The binder, a nanobody, covers a surface of strands and adjoining loops on a GLPGLI family protein from Bacteroidota, where small residues lie alongside lysines and a few larger hydrophobic side chains.

Target: MKNTYIYSLLLVLVFSITTFGQEKTWLIEYRAISNSGAVGTGNILIFNKNNSLYGKLKSNNKDNDRKDERIDNNLYIRTNKKSLVYKDLEKNLMISNEKIFLDNYEVQDVNNIFNWKLTEEKKEILGRICKKAIVDFRGRTYAAYYDESLKYPFGPWKFSGLPGVILEIKSEDNFIKYEASYIKTSEDTIDNPFKNSSDLIPFQKYKEMYIEKYKENTAERKVGDRTVKSEMSKGGKEIYIDF

Starting binder: QVQLVESGGGLVQAGDSLRLSCAASGRTFSIKAVAWFRQAPGKEREFVAAIEWEDGDPYYADSVRGRFTISKDNAKNTVNLRMNSLKSEDTAIYYCAASRSLDLSTIGLPSGYNYWGQGTQVTVSS

Here is the predicted structure of the unmutated complex.
């Protein structure tokens, strides 16, 4: 009788702990700034202790004739089929939407792919003291500023693995810069948007497919009496084409 | 090939709003991005805003961010630029442009675009 109540109480406590999900969730919006001077907005990172989701904010205004420029109520980070990056630290898992021309892929990769060089250089961002770190990642060198007071190893896009959240990161060739515009807590939960995917492909296979498509689209070929060729980018943020 | 036709330009007063439209026709399936550029007399064309064709993600020049909004109407294959709080320095010929590629390093550069409209005049008087 007493042992039965003890086991029942322990089961309730374990169930209650696992069902509350009381870990703090954070939200950061980043501006994405290219060397062409274009500024992308609506880049949202939502994260907790173990998981992050990064993607573009979606407006629900169909023509914006009278809409505000700001999306401030219930940020729509649960956008369908967008350029998402999902991370799970315990599983060492990263899943992202990727493209090769018109074809879309869900690509599985790992999180522990950043070999950061930590420095003691400091910068204040949004009233927060940040430290500088440097990484070479897939063809570019990046300088990041991370906030150690916010001990979550996440950042915009694919970046992770620093002892604090990234508030600014820039490629040293000025191809892209992300900078945080604001930080807040969030009531949203983070679900894996890829949990029902049946066609995850490994990053190495995606990279091989990209390279193969690049070769096809830079080769000359004949269509009837004509010689036709097209050009495909050697890469964007990730550069795979070695010469 | 892709054809682009701008409309909606005109003369307005500072502080007014104006909406430009860009209608795309032809082989629109090849479009990856559409942008607005502008050119004032004696100046080079400058980037105003761009939108990804498929996903509708917007990009802006710093000089117009917060005042201008770019959007796409998928049913009509049109890209719209709503310009609020217009200033005299917004006076220019506005060009619609389309690209077969989506590349962040060139999305704000005229060299990143394959097809161009003929332009529509916007004049903002003080």
């Amino acid at each position: 009788m007493k042992n039965t109540y003890i086991y029942s109480l322990l089961l309730v406590l374990v169930f209650s702990i696992t069902t509350f999900g009381q870990e703090k969730t954070w939200l950061i919006e980043y501006r994405a700034i290219s060397n062409s001077g274009a500024v992308g907005t609506g880049n949202i990172l939502i994260f907790n202790k173990n998981n992050s989701l990064y993607g573009k904010l979606k407006s629900n205004n169909k023509d914006n004739d009278r809409k505000d420029e700001r999306i401030d109520n219930n940020l729509y980070i649960r956008t369908n089929k967008k350029s998402l990056v999902y991370k799970d630290l315990e599983k060492n898992l990263m899943i992202s939407n990727e493209k090769i021309f018109l074809d879309n892929y869900e690509v599985q990769d790992v999180n522990n792919i950043f070999n950061w060089k930590l420095t003691e250089e400091k910068k204040e961002i949004l009233g927060r003291i940040c430290k500088k770190a440097i990484v070479d990642f897939r063809g570019r060198t990046y300088a990041a500023y991370y906030d150690e007071s916010l001990k979550y190893p996440f950042g915009p896009w694919k970046f992770s693995g620093l002892p604090g959240v990234i508030l600014e990161i820039k490629s040293e060739d000025n191809f892209i810069k992300y900078e945080a515009s604001y930080i807040k807590t969030s009531e949203d939960t983070i679900d894996n948007p890829f949990k029902n995917s049946s066609d995850l492909i490994p990053f190495q296979k995606y990279k091989e497919m990209y390279i193969e498509k690049y070769k096809e689209n830079t080769a000359e070929r004949k269509v009837g009496d004509r010689t036709v060729k097209s050009e495909m980018s050697k890469g964007g943020k990730e550069i795979y084409i070695d010469f | 090939q892709v054809q682009l036709v701008e409309s909606g330009g005109g003369l307005v007063q500072a502080g007014d709003s104006l909406r430009l439209s860009c209608a795309a026709s032809g082989r629109t399936f090849s479009i990856k991005a559409v942008a607005w550029f502008r050119q004032a007399p004696g100046k080079e064309r400058e980037f105003v805003a761009a939108i990804e064709w498929e996903d509708g993600d917007p990009y802006y020049a710093d000089s117009v961010r917060g005042r201008f909004t770019i959007s796409k109407d998928n049913a009509k294959n049109t890209v719209n630029l709503r310009m609020n709080s217009l200033k005299s320095e917004d006076t220019a010929i506005y060009y619609c442009a389309a690209s077969r590629s989506l590349d962040l390093s060139t999305i704000g550069l005229p060299s990143g675009y394959n097809y161009w409209g003929q332009g529509t005049q916007v004049t903002v008087s003080s």

Numbering is sequential along each chain, not by an antibody scheme. All structures and effects on binding here are computed, not measured. Each variant is compared with its parent, the best binder up to that point.

## Variant 1: Y59W/D103N

In CDR2, Y59 rests on target A38, V39 and G40, while D103 in CDR3 grazes target F175. Predicted binding rises sharply, and this becomes the parent. The pose shifts, W59 adds target A32 to its contacts, and N103 has no stable partner. The broader indole plausibly covers these small residues better, though removing the charge at 103 may also contribute.

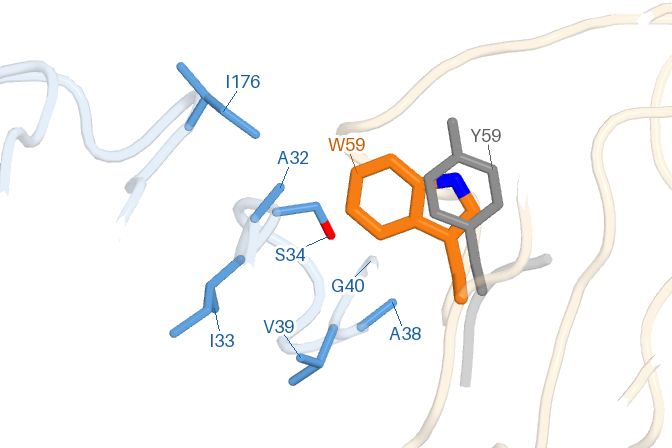
Y59W near target A32, A38, V39 and G40, with the old side chain gray, the new one orange and target residues blue. The close-ups each come from a single predicted structure, whose polar contacts are dashed; the text counts only contacts that most of the models share.

## Variant 2: D57E/L104W

D57 in CDR2 lies against target K56. L104 in CDR3 touches target F175 and hydrogen-bonds through its backbone to target S34. Predicted binding is far weaker than the parent's, and no reliable pose emerges. Both side chains grow, so crowding is possible at either site.

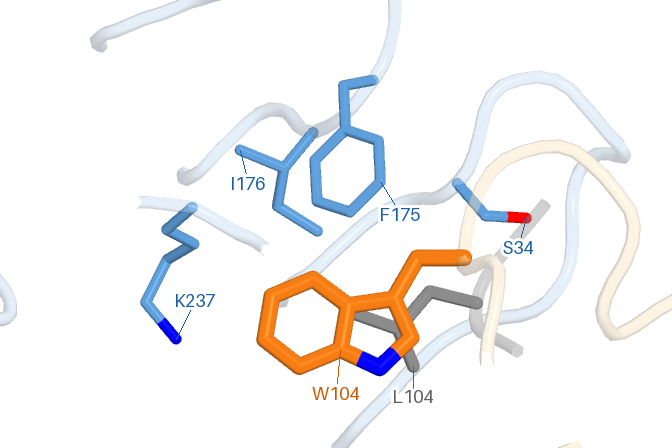
L104W near target S34, F175 and I176.

## Variant 3: L104F/T106L

L104 contacts target S34 and F175, and nearby T106 brushes target S36. The variant underperforms the parent in the prediction. F104 keeps target F175 but loses the S34 hydrogen bond, L106 finds no lasting contact, and framework R65 leaves target T41. The larger residues may unseat the loop.

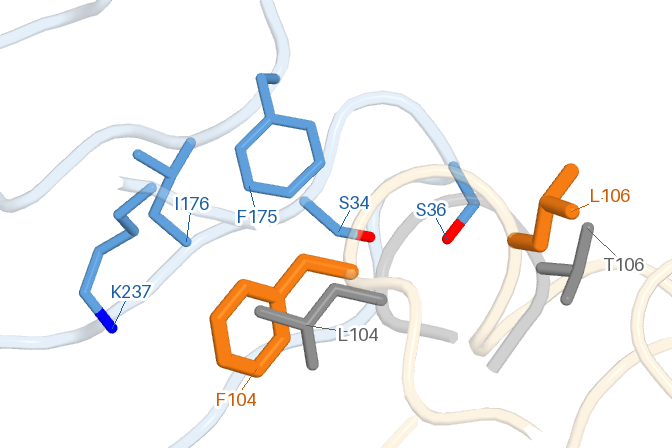
L104F/T106L near target S34, S36 and F175.

## Variant 4: G56D/D57S

In CDR2, G56 has no regular partner and D57 meets target K56. The variant is predicted to associate more readily and becomes the parent. S57 still meets that lysine, D56 makes no consistent contact, and in a shifted pose binder P58 gains a backbone-to-backbone hydrogen bond with target T41. The benefit may come from reseating the loop.

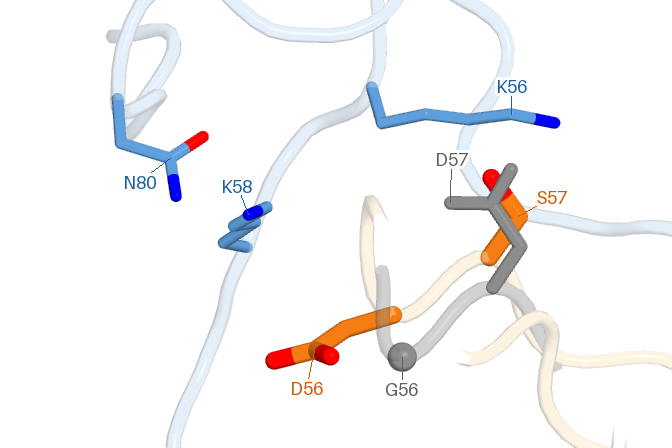
G56D/D57S near target K56, K58 and N80.

## Variant 5: N103A/L104F

N103 skims target F175, while L104 lies against target F175 and I176 and bonds to S34. With these substitutions, modelled binding weakens. A103 loses touch, yet F104 retains the leucine's contacts and adds target K237, and binder D55 gains a backbone hydrogen bond to target R78. The contacts do not explain the decline.

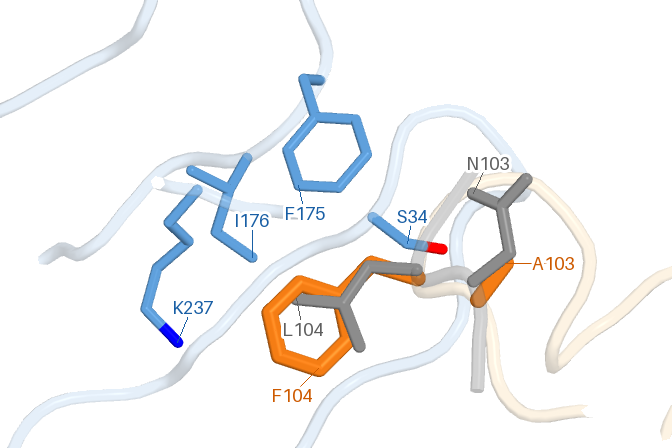
N103A/L104F near target S34, F175, I176 and K237.

## Variant 6: D56T/I107T

D56 has no steady partner, and I107 in CDR3 lightly touches target S34, S36 and A38. This variant is expected to bind much less strongly, and its pose is uncertain. Neither old residue makes much contact, so either might matter by supporting its loop's shape.

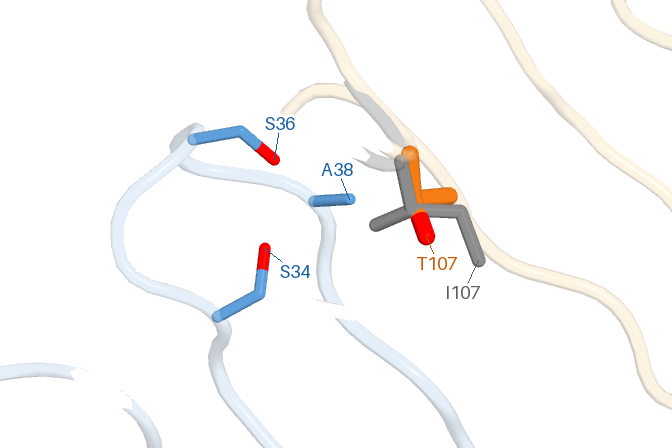
I107T near target S34, S36 and A38.

## Variant 7: K32Q/S105T

K32 in CDR1 grazes target F101, and S105 in CDR3 grazes target N35, S36 and F175. Predicted binding stays about level, and the parent is kept. Q32 hydrogen-bonds to target K99, T105 keeps the same light contacts, and binder E54 reaches target K82. Added contacts need not bring a net gain.

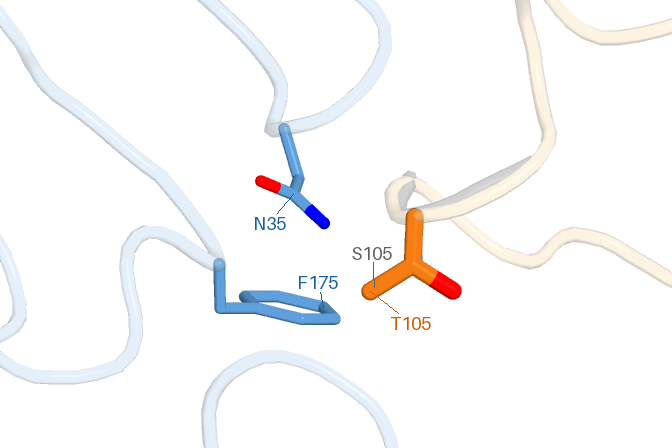
S105T near target N35 and F175.

## Variant 8: W59V/L104I

W59 covers target A32, A38, V39 and G40, and L104 meets target S34, F175 and I176. Computed binding is greatly weakened, with no dependable pose. Valine probably cannot cover the same area, and isoleucine's branching near the backbone may also fit poorly.

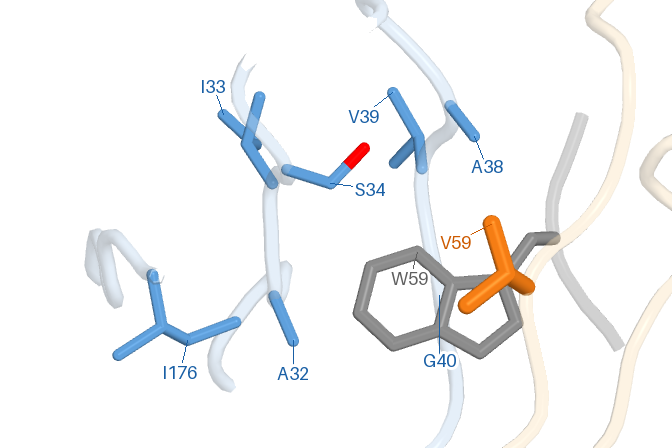
W59V near target A32, A38, V39 and G40.

## Variant 9: E54N/P58L

In CDR2, E54 rests against target K99, and P58 pairs its backbone with that of target T41. The variant falls short of the parent in predicted binding. L58 preserves the backbone bond, but N54 only brushes the lysine. Losing either the complementary charge or proline's rigidity could be responsible.

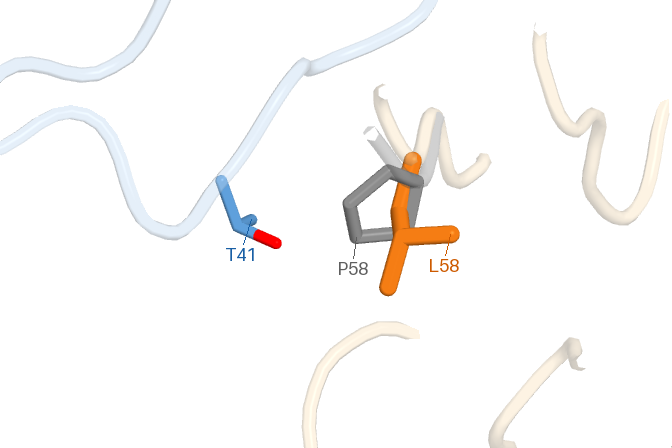
P58L near target T41.

## Variant 10: E54I/W59Y

E54 contacts target K99, and W59 spans target A32 and A38 through G40. The variant is predicted to associate far less readily, and cannot be placed with confidence. Replacing the acid beside a lysine with a hydrophobic residue may compound the cost of a smaller ring.

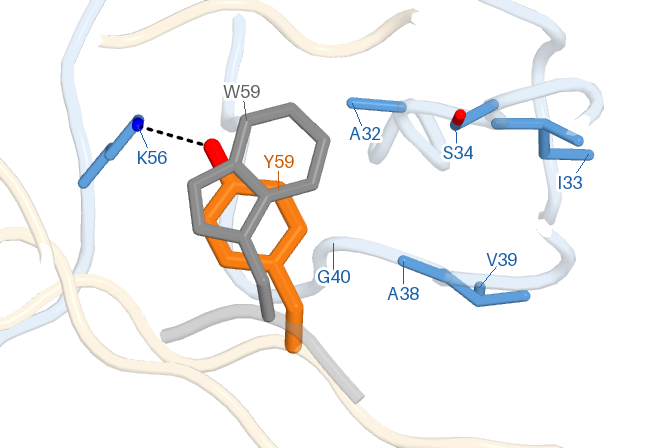
W59Y near target A32, A38, V39 and G40.

## Variant 11: S57D/W59L

S57 sits against target K56, and W59 over target A32 and A38 through G40. With this pair, modelled binding weakens severely and the pose is unresolved. Earlier parents accommodate D57, which makes losing the flat indole the likelier cause, though the two effects are not separated.

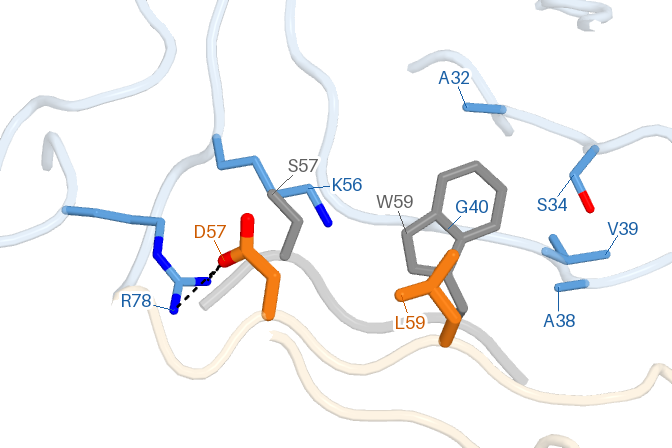
S57D/W59L near target K56, A32, A38, V39 and G40.

## Variant 12: S30G/E54D

S30 in CDR1 makes no stable contact, and E54 touches target K99. The variant is expected to bind more strongly and becomes the parent. G30 lightly meets target L102, D54 stays against K99, and binder D55 gains a backbone hydrogen bond to target N80. A shorter acid may let CDR2 settle while keeping its charge, and glycine may relax CDR1.

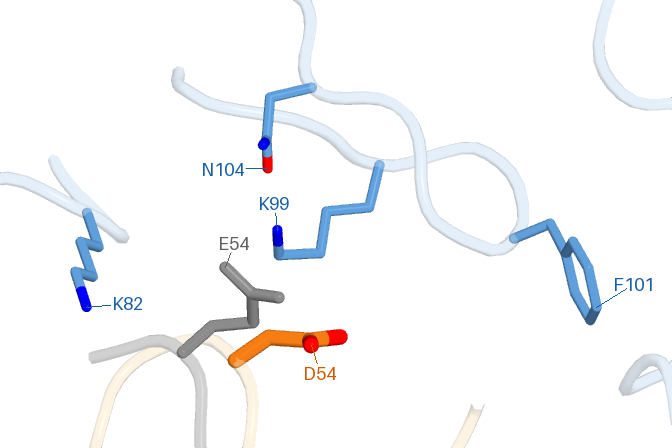
E54D near target K82, K99 and F101.

## Variant 13: K32A/W59Y

K32 now hydrogen-bonds to the backbone of target F101, and W59 still covers target A32 and A38 through G40. Predicted binding drops steeply. In a shifted pose, binder A32 has no lasting partner, Y59 misses target A32, and D54 leaves target K99. Binder L104 gains a backbone hydrogen bond to target S36, apparently too little to offset those losses.

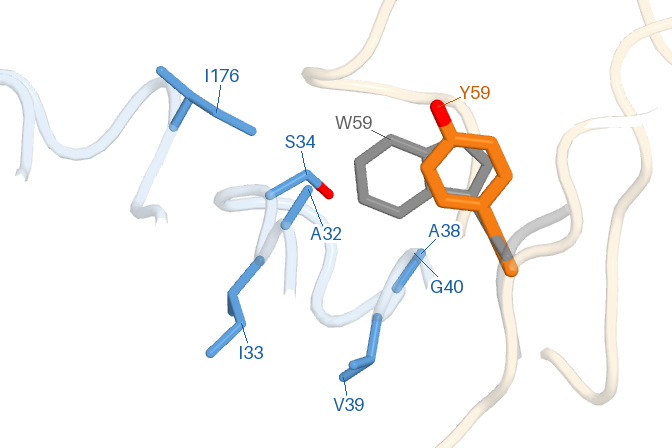
W59Y near target A32, A38, V39 and G40.

## Variant 14: D55Y/G108L

D55 in CDR2 lies against target K82 and S83, hydrogen-bonding to S83 and, through its backbone, to N80. G108 in CDR3 makes a backbone hydrogen bond to target S36. Computed binding is much poorer, and no trustworthy pose results. Tyrosine removes an acid from a polar site, while leucine may obstruct the close approach that glycine allows.

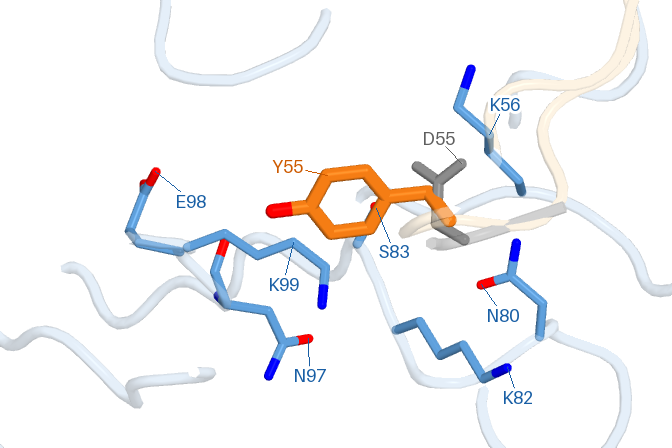
D55Y, overlaid on the parent's pose, near target N80, K82 and S83.

## The resulting binder

The best design is variant 12, carrying S30G/E54D/G56D/D57S/Y59W/D103N. It has a confidently modelled interface and far better predicted binding than the starting nanobody.

Final binder: QVQLVESGGGLVQAGDSLRLSCAASGRTFGIKAVAWFRQAPGKEREFVAAIEWDDDSPWYADSVRGRFTISKDNAKNTVNLRMNSLKSEDTAIYYCAASRSLNLSTIGLPSGYNYWGQGTQVTVSS

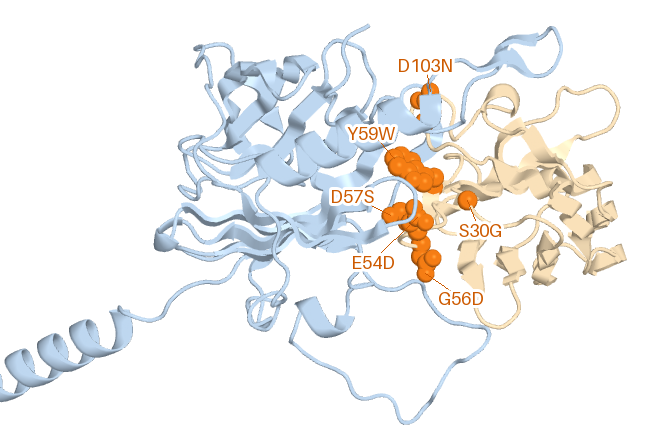
The final complex, with the target pale blue, the binder pale orange and side chains that differ from the start as orange spheres.

## What the target wants

Substitutions come in pairs throughout, so preferences at single positions are inferences. Most consistently, the predictions favor tryptophan at binder position 59, covering target A32, A38, V39 and G40. Beside it, framework F47 rests on target A38, and Y60 pairs its backbone with target V39.

Toward the target's lysines, the predictions favor short polar CDR2 side chains: D54 against target K99, D55 by target K82 and S83, and S57 hydrogen-bonded to target K56. In CDR3 they favor L104 against target F175 and a compact G108, whose backbones bond to target S34 and S36 respectively. Binder position 32 appears to suit a long polar residue, lysine or glutamine.

The changes to avoid, according to the predictions, are smaller residues at 59, aromatics or isoleucine at 104, loss of the acids at 54 and 55, and bulk at 108. Even residues with little direct contact, such as binder D56 and I107, deserve caution.